# Mutating a minibinder against a Pseudonocardiaceae calcium binding protein

The target is a calcium binding protein from Pseudonocardiaceae.

Target sequence: MTTAISADRLRQRFAKWDVDGSGTLERSDFEREAERVAGKFGAQPQSREAVALRDAFRNLFDFHAREAGVPPNGSVTEEQFIRINEKLMFSEGEASFNRVLRPVMQAIVGLCDRNDDGMINREEFIAYLQGVGVDQSAAQEAFRQIDTDNSGELTVDELLAAVRNFHYGKLDVPLLG

Starting binder: MSAFDRFLQELREDFAEARRTGSGRAWFRVFISTLTVIIIFIALRRRGGAPEVDEALRRYREQ

Structure prediction before any mutation:
């Protein structure tokens, strides 16, 4: 039986993170992460997909800078970064989380060269959950609360919500324990 | 080794780094890597790669 990690446990663990001496983040750190992800897909740096991902990560940094009260060319401490993400994940609700991360998700989908309409099969995502150790009834219950139109497909926004719940509530990940 | 296998291994490495350092940057990378793996899983299953994906997930759980 796999033990699920609750959102409260995840929040408590994030709150205990130490800020190290090199713990500032700049826009270039986010750009470098986008380049790392795009590179794993073999995307050329100037391709539409790689540019879209870099733009999404730049906008994500700009969100963090704005929340931290610093300019876009400034630095965000890792403590600020953790608190901003913690607030985004647990305090501001699903709609805010989806709005902030939707461009990143859409850009990653673009790298996969989907023939997509922005829809993702619910059963495929449940199969993924089962593959990583979530039992079928828990996976189905998690999605019952997310399925807003009972179409059997998930929008990008619903996928973001499912990943948020899955990552922090239903995934038994020793890295957070 | 499939591309999906490589992304799963990257996710595991990101988790290990986050556990070792406790860094917020490392945990954010874990979150992004999780999103990436899920999207690739879905894309590969739609292209008929489900057996390879299922095998990769089984190997992931066994580690």
């Amino acid at each position: 039986m796999t033990t699920a990690i609750s959102a409260d446990r995840l929040r408590q663990r994030f709150a205990k993170w130490d800020v190290d001496g090199s713990g500032t983040l700049e826009r270039s750190d986010f750009e470098r992460e986008a380049e790392r992800v795009a590179g794993k897909f073999g995307a050329q740096p100037q391709s539409r997909e790689a540019v879209a991902l870099r733009d999404a990560f730049r906008n994500l940094f700009d969100f963090h800078a704005r929340e931290a009260g610093v300019p876009p060319n400034g630095s965000v401490t890792e403590e600020q970064f953790i608190r901003i993400n913690e607030k985004l994940m647990f305090s501001e609700g699903e709609a805010s989380f989806n709005r902030v991360l939707r461009p990143v998700m859409q850009a990653i989908v673009g790298l996969c060269d989907r023939n997509d309409d922005g829809m993702i099969n619910r059963e495929e995502f449940i199969a993924y959950l089962q593959g990583v150790g979530v039992d079928q009834s828990a996976a189905q219950e998690a999605f019952r609360q997310i399925d807003t139109d009972n179409s059997g497909e998930l929008t990008v926004d619903e996928l973001l919500a499912a990943v948020r719940n899955f990552h922090y509530g239903k995934l038994d990940v020793p890295l957070l324990g | 080794m499939s591309a999906f296998d490589r992304f799963l291994q990257e996710l595991r490495e990101d988790f290990a780094e986050a556990r070792r350092t406790g860094s917020g940057r490392a945990w954010f990378r874990v979150f992004i890597s999780t999103l990436t793996v899920i999207i690739i899983f879905i894309a590969l299953r739609r292209r008929g790669g489900a057996p390879e994906v299922d095998e990769a997930l089984r190997r992931y759980r066994e580690q």

Every structure here is computed, and every binding outcome is inferred from those structures rather than measured.

## F15L and F41W

The variant with F15L in binder helix 1 and F41W in helix 2 is predicted to impair binding. Neither it nor the starting design docks reliably, so contacts cannot explain the difference. The starting design remains the parent.

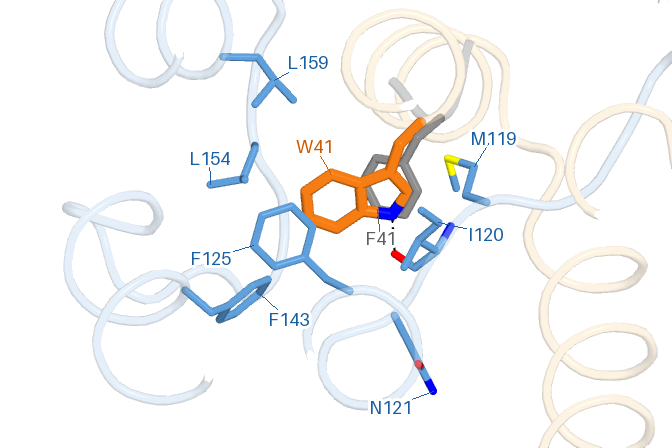
F41W near target M119, I120 and F125, with the old binder laid onto the new pose (old side chain gray, new orange, target blue). Throughout, dashed lines are the polar contacts of just the one model drawn; the text goes by what most predictions agree on, which may be fewer bonds.

## I40E

I40E, in helix 2, has a large positive predicted effect and gives the new parent. The binder now takes a defined pose, with E40 against target F41 and C112. No salt bridge appears for the glutamate; it may instead discourage competing poses by interrupting a hydrophobic stretch.

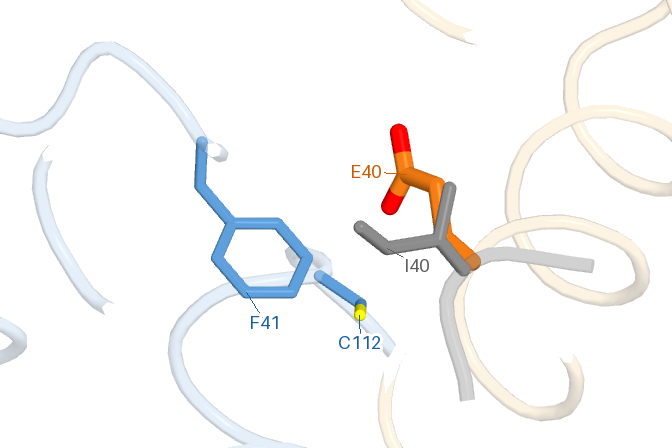
I40E beside target F41 and C112.

## T36I

One turn earlier, T36I is predicted to improve binding and is carried forward. Both side chains touch target F41 and I108. Isoleucine keeps threonine's branching but lacks its hydroxyl, which probably suits these nonpolar neighbors better.

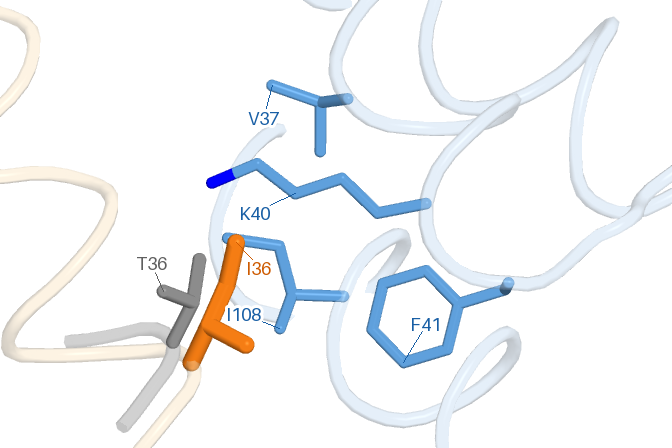
T36I among target V37, K40, F41 and I108.

## F7H and L57F

For F7H in helix 1 with L57F in helix 3, the predicted effect is positive, and both join the parent. H7 keeps the contacts with target K40 and F41 and adds a hydrogen bond to the K40 backbone. Binder F57 meets target Y128, G131 and V132, as leucine did, but offers a broader, flatter surface.

Binder F31, Y60 and R61 gain packing against target M89, V132 and G131, respectively, while binder E10 loses its packing with K40. Either mutation could account for the gain.

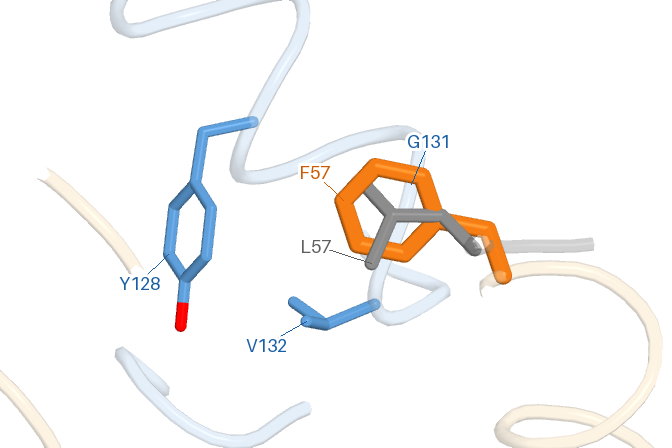
L57F against target Y128, G131 and V132.

## F57Y

Adding a hydroxyl through F57Y is predicted to impair binding, so the parent keeps phenylalanine. Tyrosine still touches target G131 and V132, but trades packing against Y128 for a hydrogen bond to its backbone. Binder F31 also loses target M89. The new bond may not repay the lost packing and the cost of stripping water from the hydroxyl.

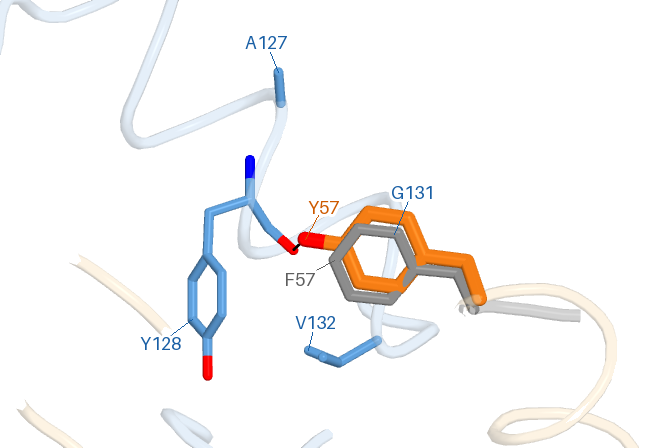
F57Y with target A127, Y128, G131 and V132.

## F57E and R61K

Together, F57E and R61K in helix 3 have a strongly negative predicted effect and are dropped. The variant has no reliable pose. In the parent, F57 covers target Y128, G131 and V132, while R61 lies along G131 to G133 and hydrogen bonds to the G131 backbone. A charge on that patch, the loss of arginine's guanidinium group, or both could be responsible.

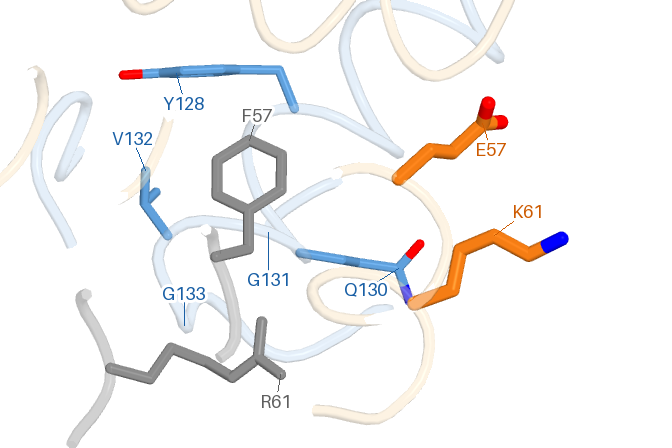
F57E and R61K laid onto the parent's pose, near target Y128, G131, V132 and G133.

## R25L and F28L

R25L and F28L, early in helix 2, leave predicted binding about the same, and the parent stands. Position 25 gives up target W17 and its salt bridge and backbone hydrogen bond with E78, keeping target L25 and adding E33. Position 28 moves from target L60 and F81 to F30. New packing, including binder W27 against W17, may offset the losses.

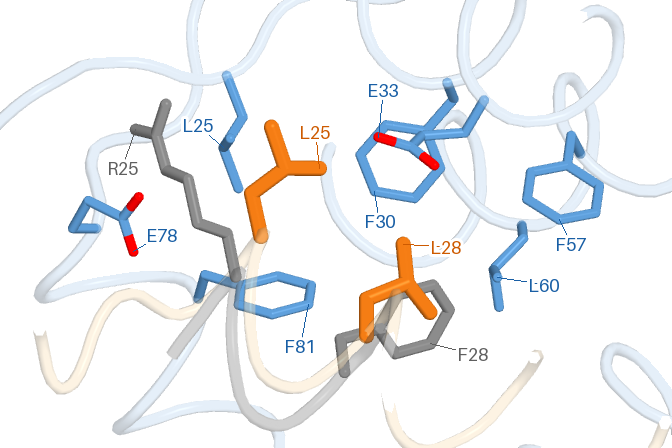
R25L and F28L among target L25, F30, E33, L60, E78 and F81.

## I36V

The predicted effect of I36V in helix 2 is neutral, and isoleucine stays. Valine no longer reaches target V37 and K40, which I36 touches in the current parent, but retains target F41 and I108. Read alongside T36I, this suggests that nonpolar character matters more here than length.

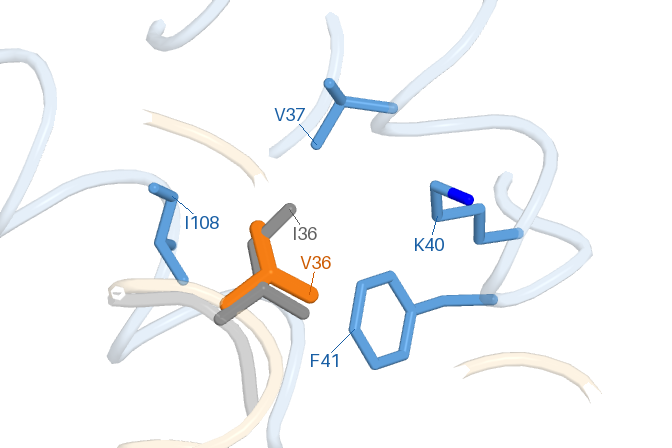
I36V beside target V37, K40, F41 and I108.

## Y60Q

Y60Q, in helix 3, is predicted to impair binding and is set aside. Tyrosine rests against target V132 and L176 and hydrogen bonds to the L176 backbone, whereas glutamine touches only L175. Binder R61 also loses packing with target G131 and V132. New contacts from binder L8 and R12 to L175 apparently cannot replace what the ring supports.

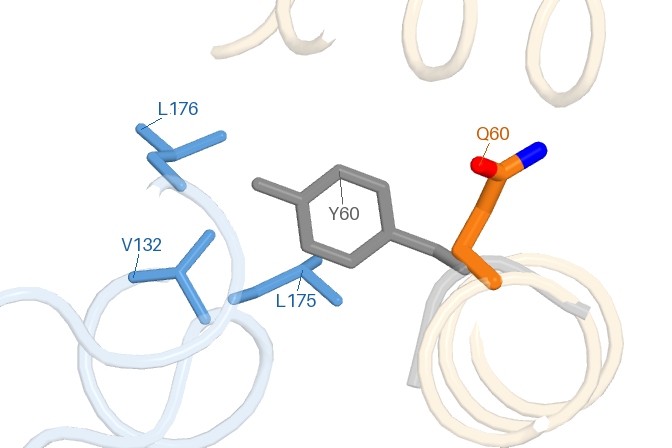
Y60Q near target V132, L175 and L176.

## D14L and R29Q

Combining D14L in helix 1 with R29Q in helix 2 makes little predicted difference, and neither is kept. L14 reaches target F14, where aspartate had no stable partner. Q29 replaces a salt bridge to target E33 with a hydrogen bond, and gives up both packing and charge repulsion with target R36. These changes may roughly cancel.

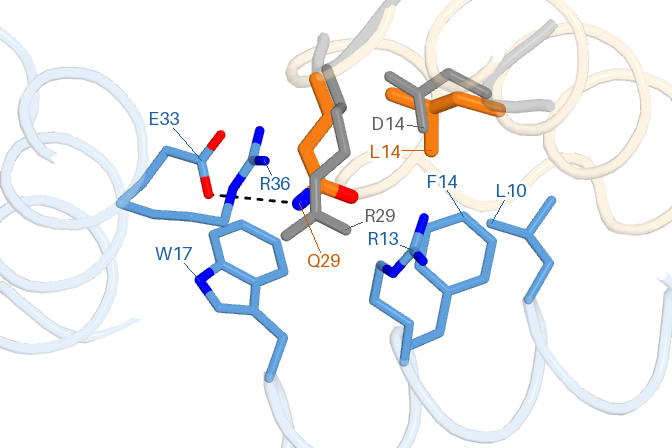
D14L and R29Q with target F14, E33 and R36.

## A26E

With A26E in helix 2, predicted binding is essentially unchanged, and the parent is retained. Neither side chain holds a contact with the target, which probably explains the tolerance, although binder R25 picks up target F81.

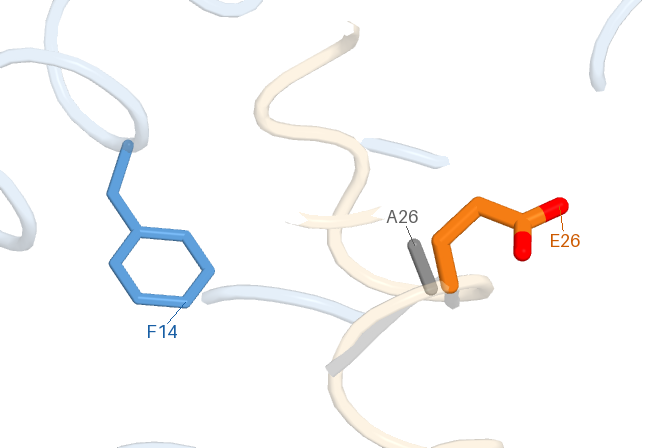
A26E shown with target F14.

## E13Q and F31Y

E13Q in helix 1 and F31Y in helix 2 have a neutral predicted effect and are not adopted. Position 13 stays off the interface. Y31 keeps target L101, V163, R164 and H167, loses M89, and hydrogen bonds to the L160 backbone. The site seems to accept a hydroxyl when most ring packing survives.

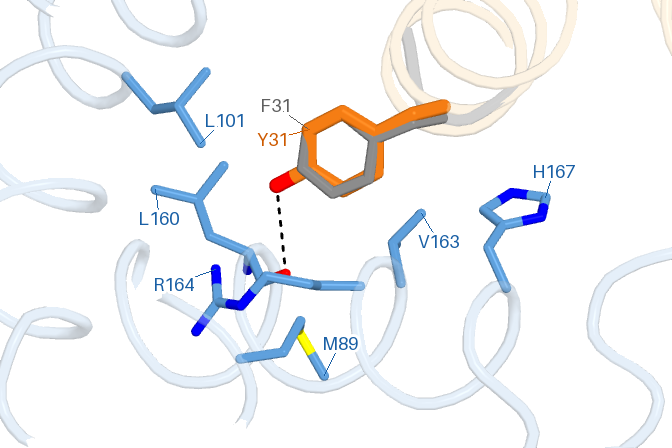
F31Y among target M89, L101, L160, V163, R164 and H167.

## E13Y

E13Y is predicted neither to improve nor to impair binding, so glutamate remains. Like glutamate and glutamine, tyrosine finds no lasting target partner from this helix 1 position. Binder W27 gains target W17 without evident benefit.

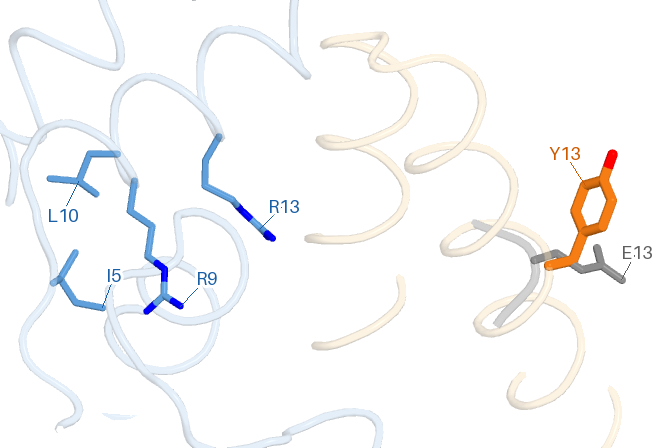
E13Y shown with target I5, R9, L10 and R13.

## E17G

Predicted binding also holds level with E17G in helix 1, and the parent is unchanged. Neither residue engages the target consistently. Glycine generally destabilizes helices, and binder F31 loses target M89, but no overall cost shows here.

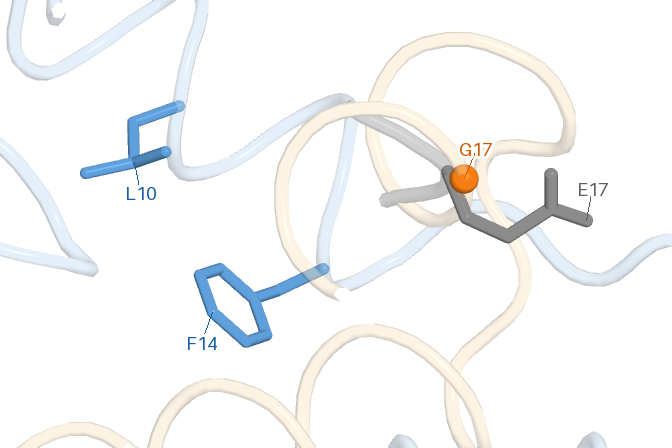
E17G shown with target L10 and F14.

## I38N

For I38N, in the middle of helix 2, the predicted effect is negative, and isoleucine is retained. Asparagine still touches target Y128 and L159 and even adds a hydrogen bond to Y128. That bond probably falls short of paying for a polar amide in largely hydrophobic surroundings.

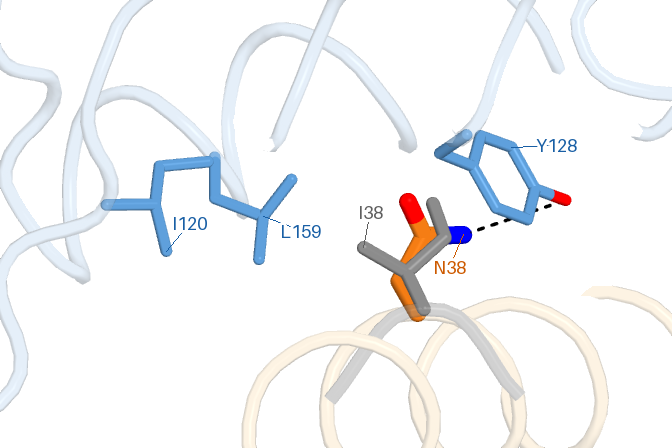
I38N beside target I120, Y128 and L159.

## R29W and F31D

The helix 2 pair R29W and F31D is predicted to impair binding and is discarded. W29 only grazes target E33, so the salt bridge is gone. D31 keeps target V163 and H167, hydrogen bonding to the latter, but loses M89, L101 and R164. The binder shifts, and its H7 loses the bond to target K40.

Since an earlier variant tolerates losing R29, the charge at position 31 is a plausible cause, but tryptophan's bulk cannot be excluded.

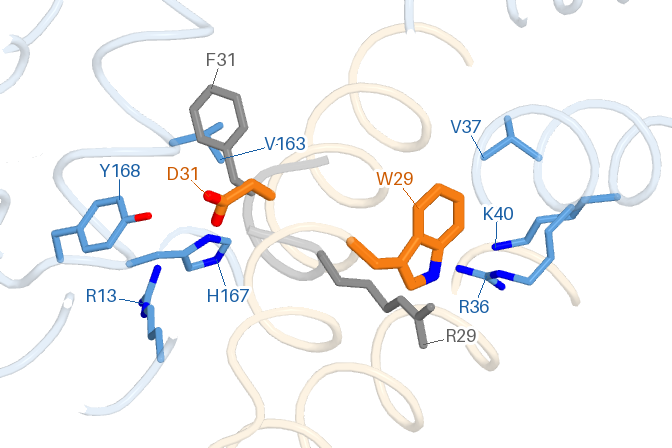
R29W and F31D with target R36, K40, V163 and H167.

## L35K

L35K, at the center of helix 2, is predicted to impair binding severely, and the parent keeps leucine. L35 sits among target M105, L159, L160 and V163; lysine retains only M105 and L160. More distant contacts go too, including binder L11 with target L176. Burying a charge with no acidic partner is the likely penalty.

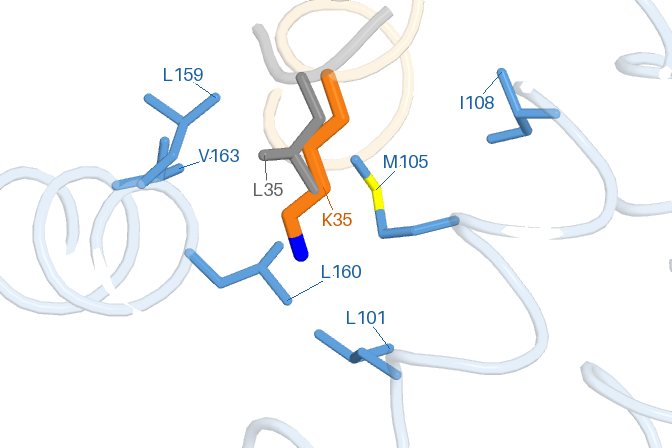
L35K among target M105, L159, L160 and V163.

## A43R

Late in helix 2, A43R has a negative predicted effect and is not kept. Alanine just brushes target C112, whereas arginine lies against C112 and D113 and hydrogen bonds to their backbones. Binder F31 loses target M89, but that also happens in neutral variants, so the contacts leave this result unexplained.

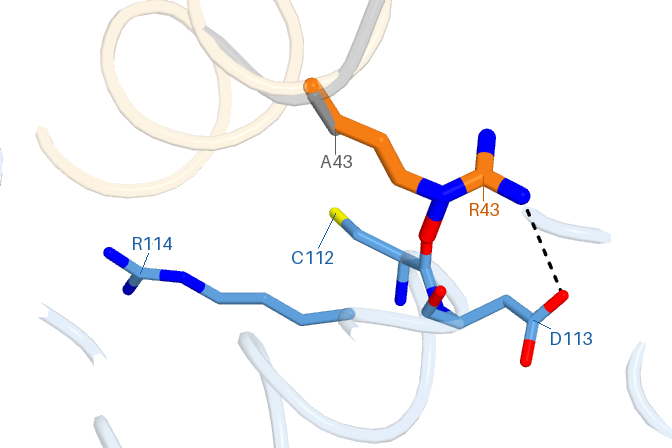
A43R near target C112, D113 and R114.

## F41V

Shrinking a helix 2 side chain through F41V is predicted to impair binding, and the parent stands. Binder F41 spans target A127 and Y128, while valine reaches only Y128. The reduced coverage probably outweighs gains elsewhere, such as binder A43 against target C112.

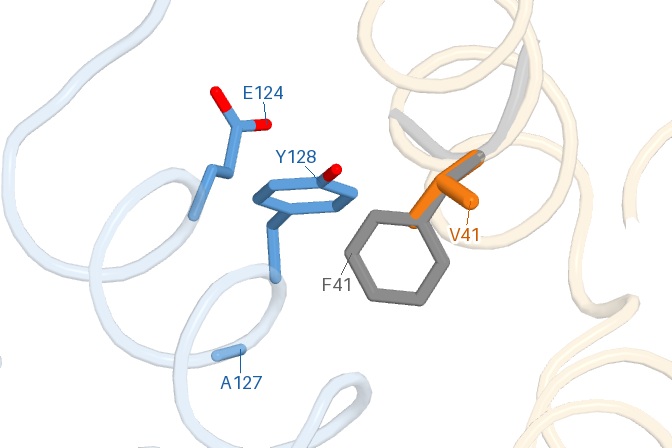
F41V beside target E124, A127 and Y128.

## The best design

The best design carries F7H, T36I, I40E and L57F. It has a confidently modelled interface and is predicted to bind far better than the start.

Final sequence: MSAFDRHLQELREDFAEARRTGSGRAWFRVFISTLIVIIEFIALRRRGGAPEVDEAFRRYREQ

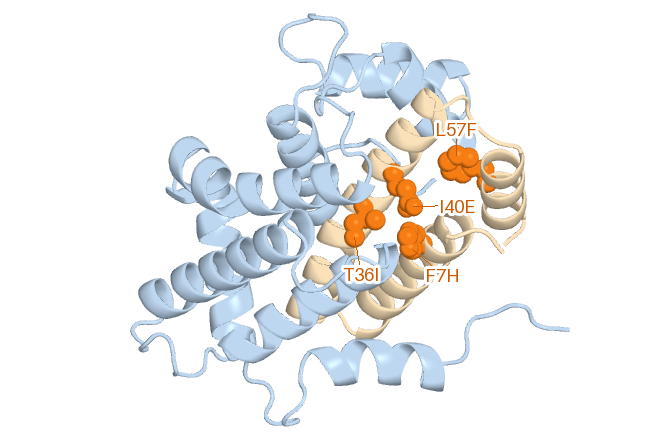
The whole final complex, with the target pale blue, the binder pale orange and the side chains that differ from the start as orange spheres.

## What this target wants from a binder

The predictions favor a hydrophobic core along binder helix 2: leucine at 35 against target M105 and L160, isoleucine or valine at 36, isoleucine at 38, and aromatic rings at 31 and 41. Glutamate at 40 is strongly preferred to isoleucine, although its own contacts come and go.

On helix 3, they favor F57 and Y60 over the target surface around Y128, V132 and L176, with binder R61 alongside. Binder H7 supplies a hydrogen bond to target K40, though its separate contribution is untested. Binder positions 13, 17 and 26 make no lasting contact and tolerate the changes tried.

The predictions argue against polar or charged replacements at binder positions 35 and 38, trading away the rings at 41 and 60, tyrosine at 57 and arginine at 43. Acidic residues at 31 and 57 also look unfavorable, though they appear only in paired mutations. Across these variants, preserving nonpolar packing is a better guide to predicted binding than adding hydrogen bonds.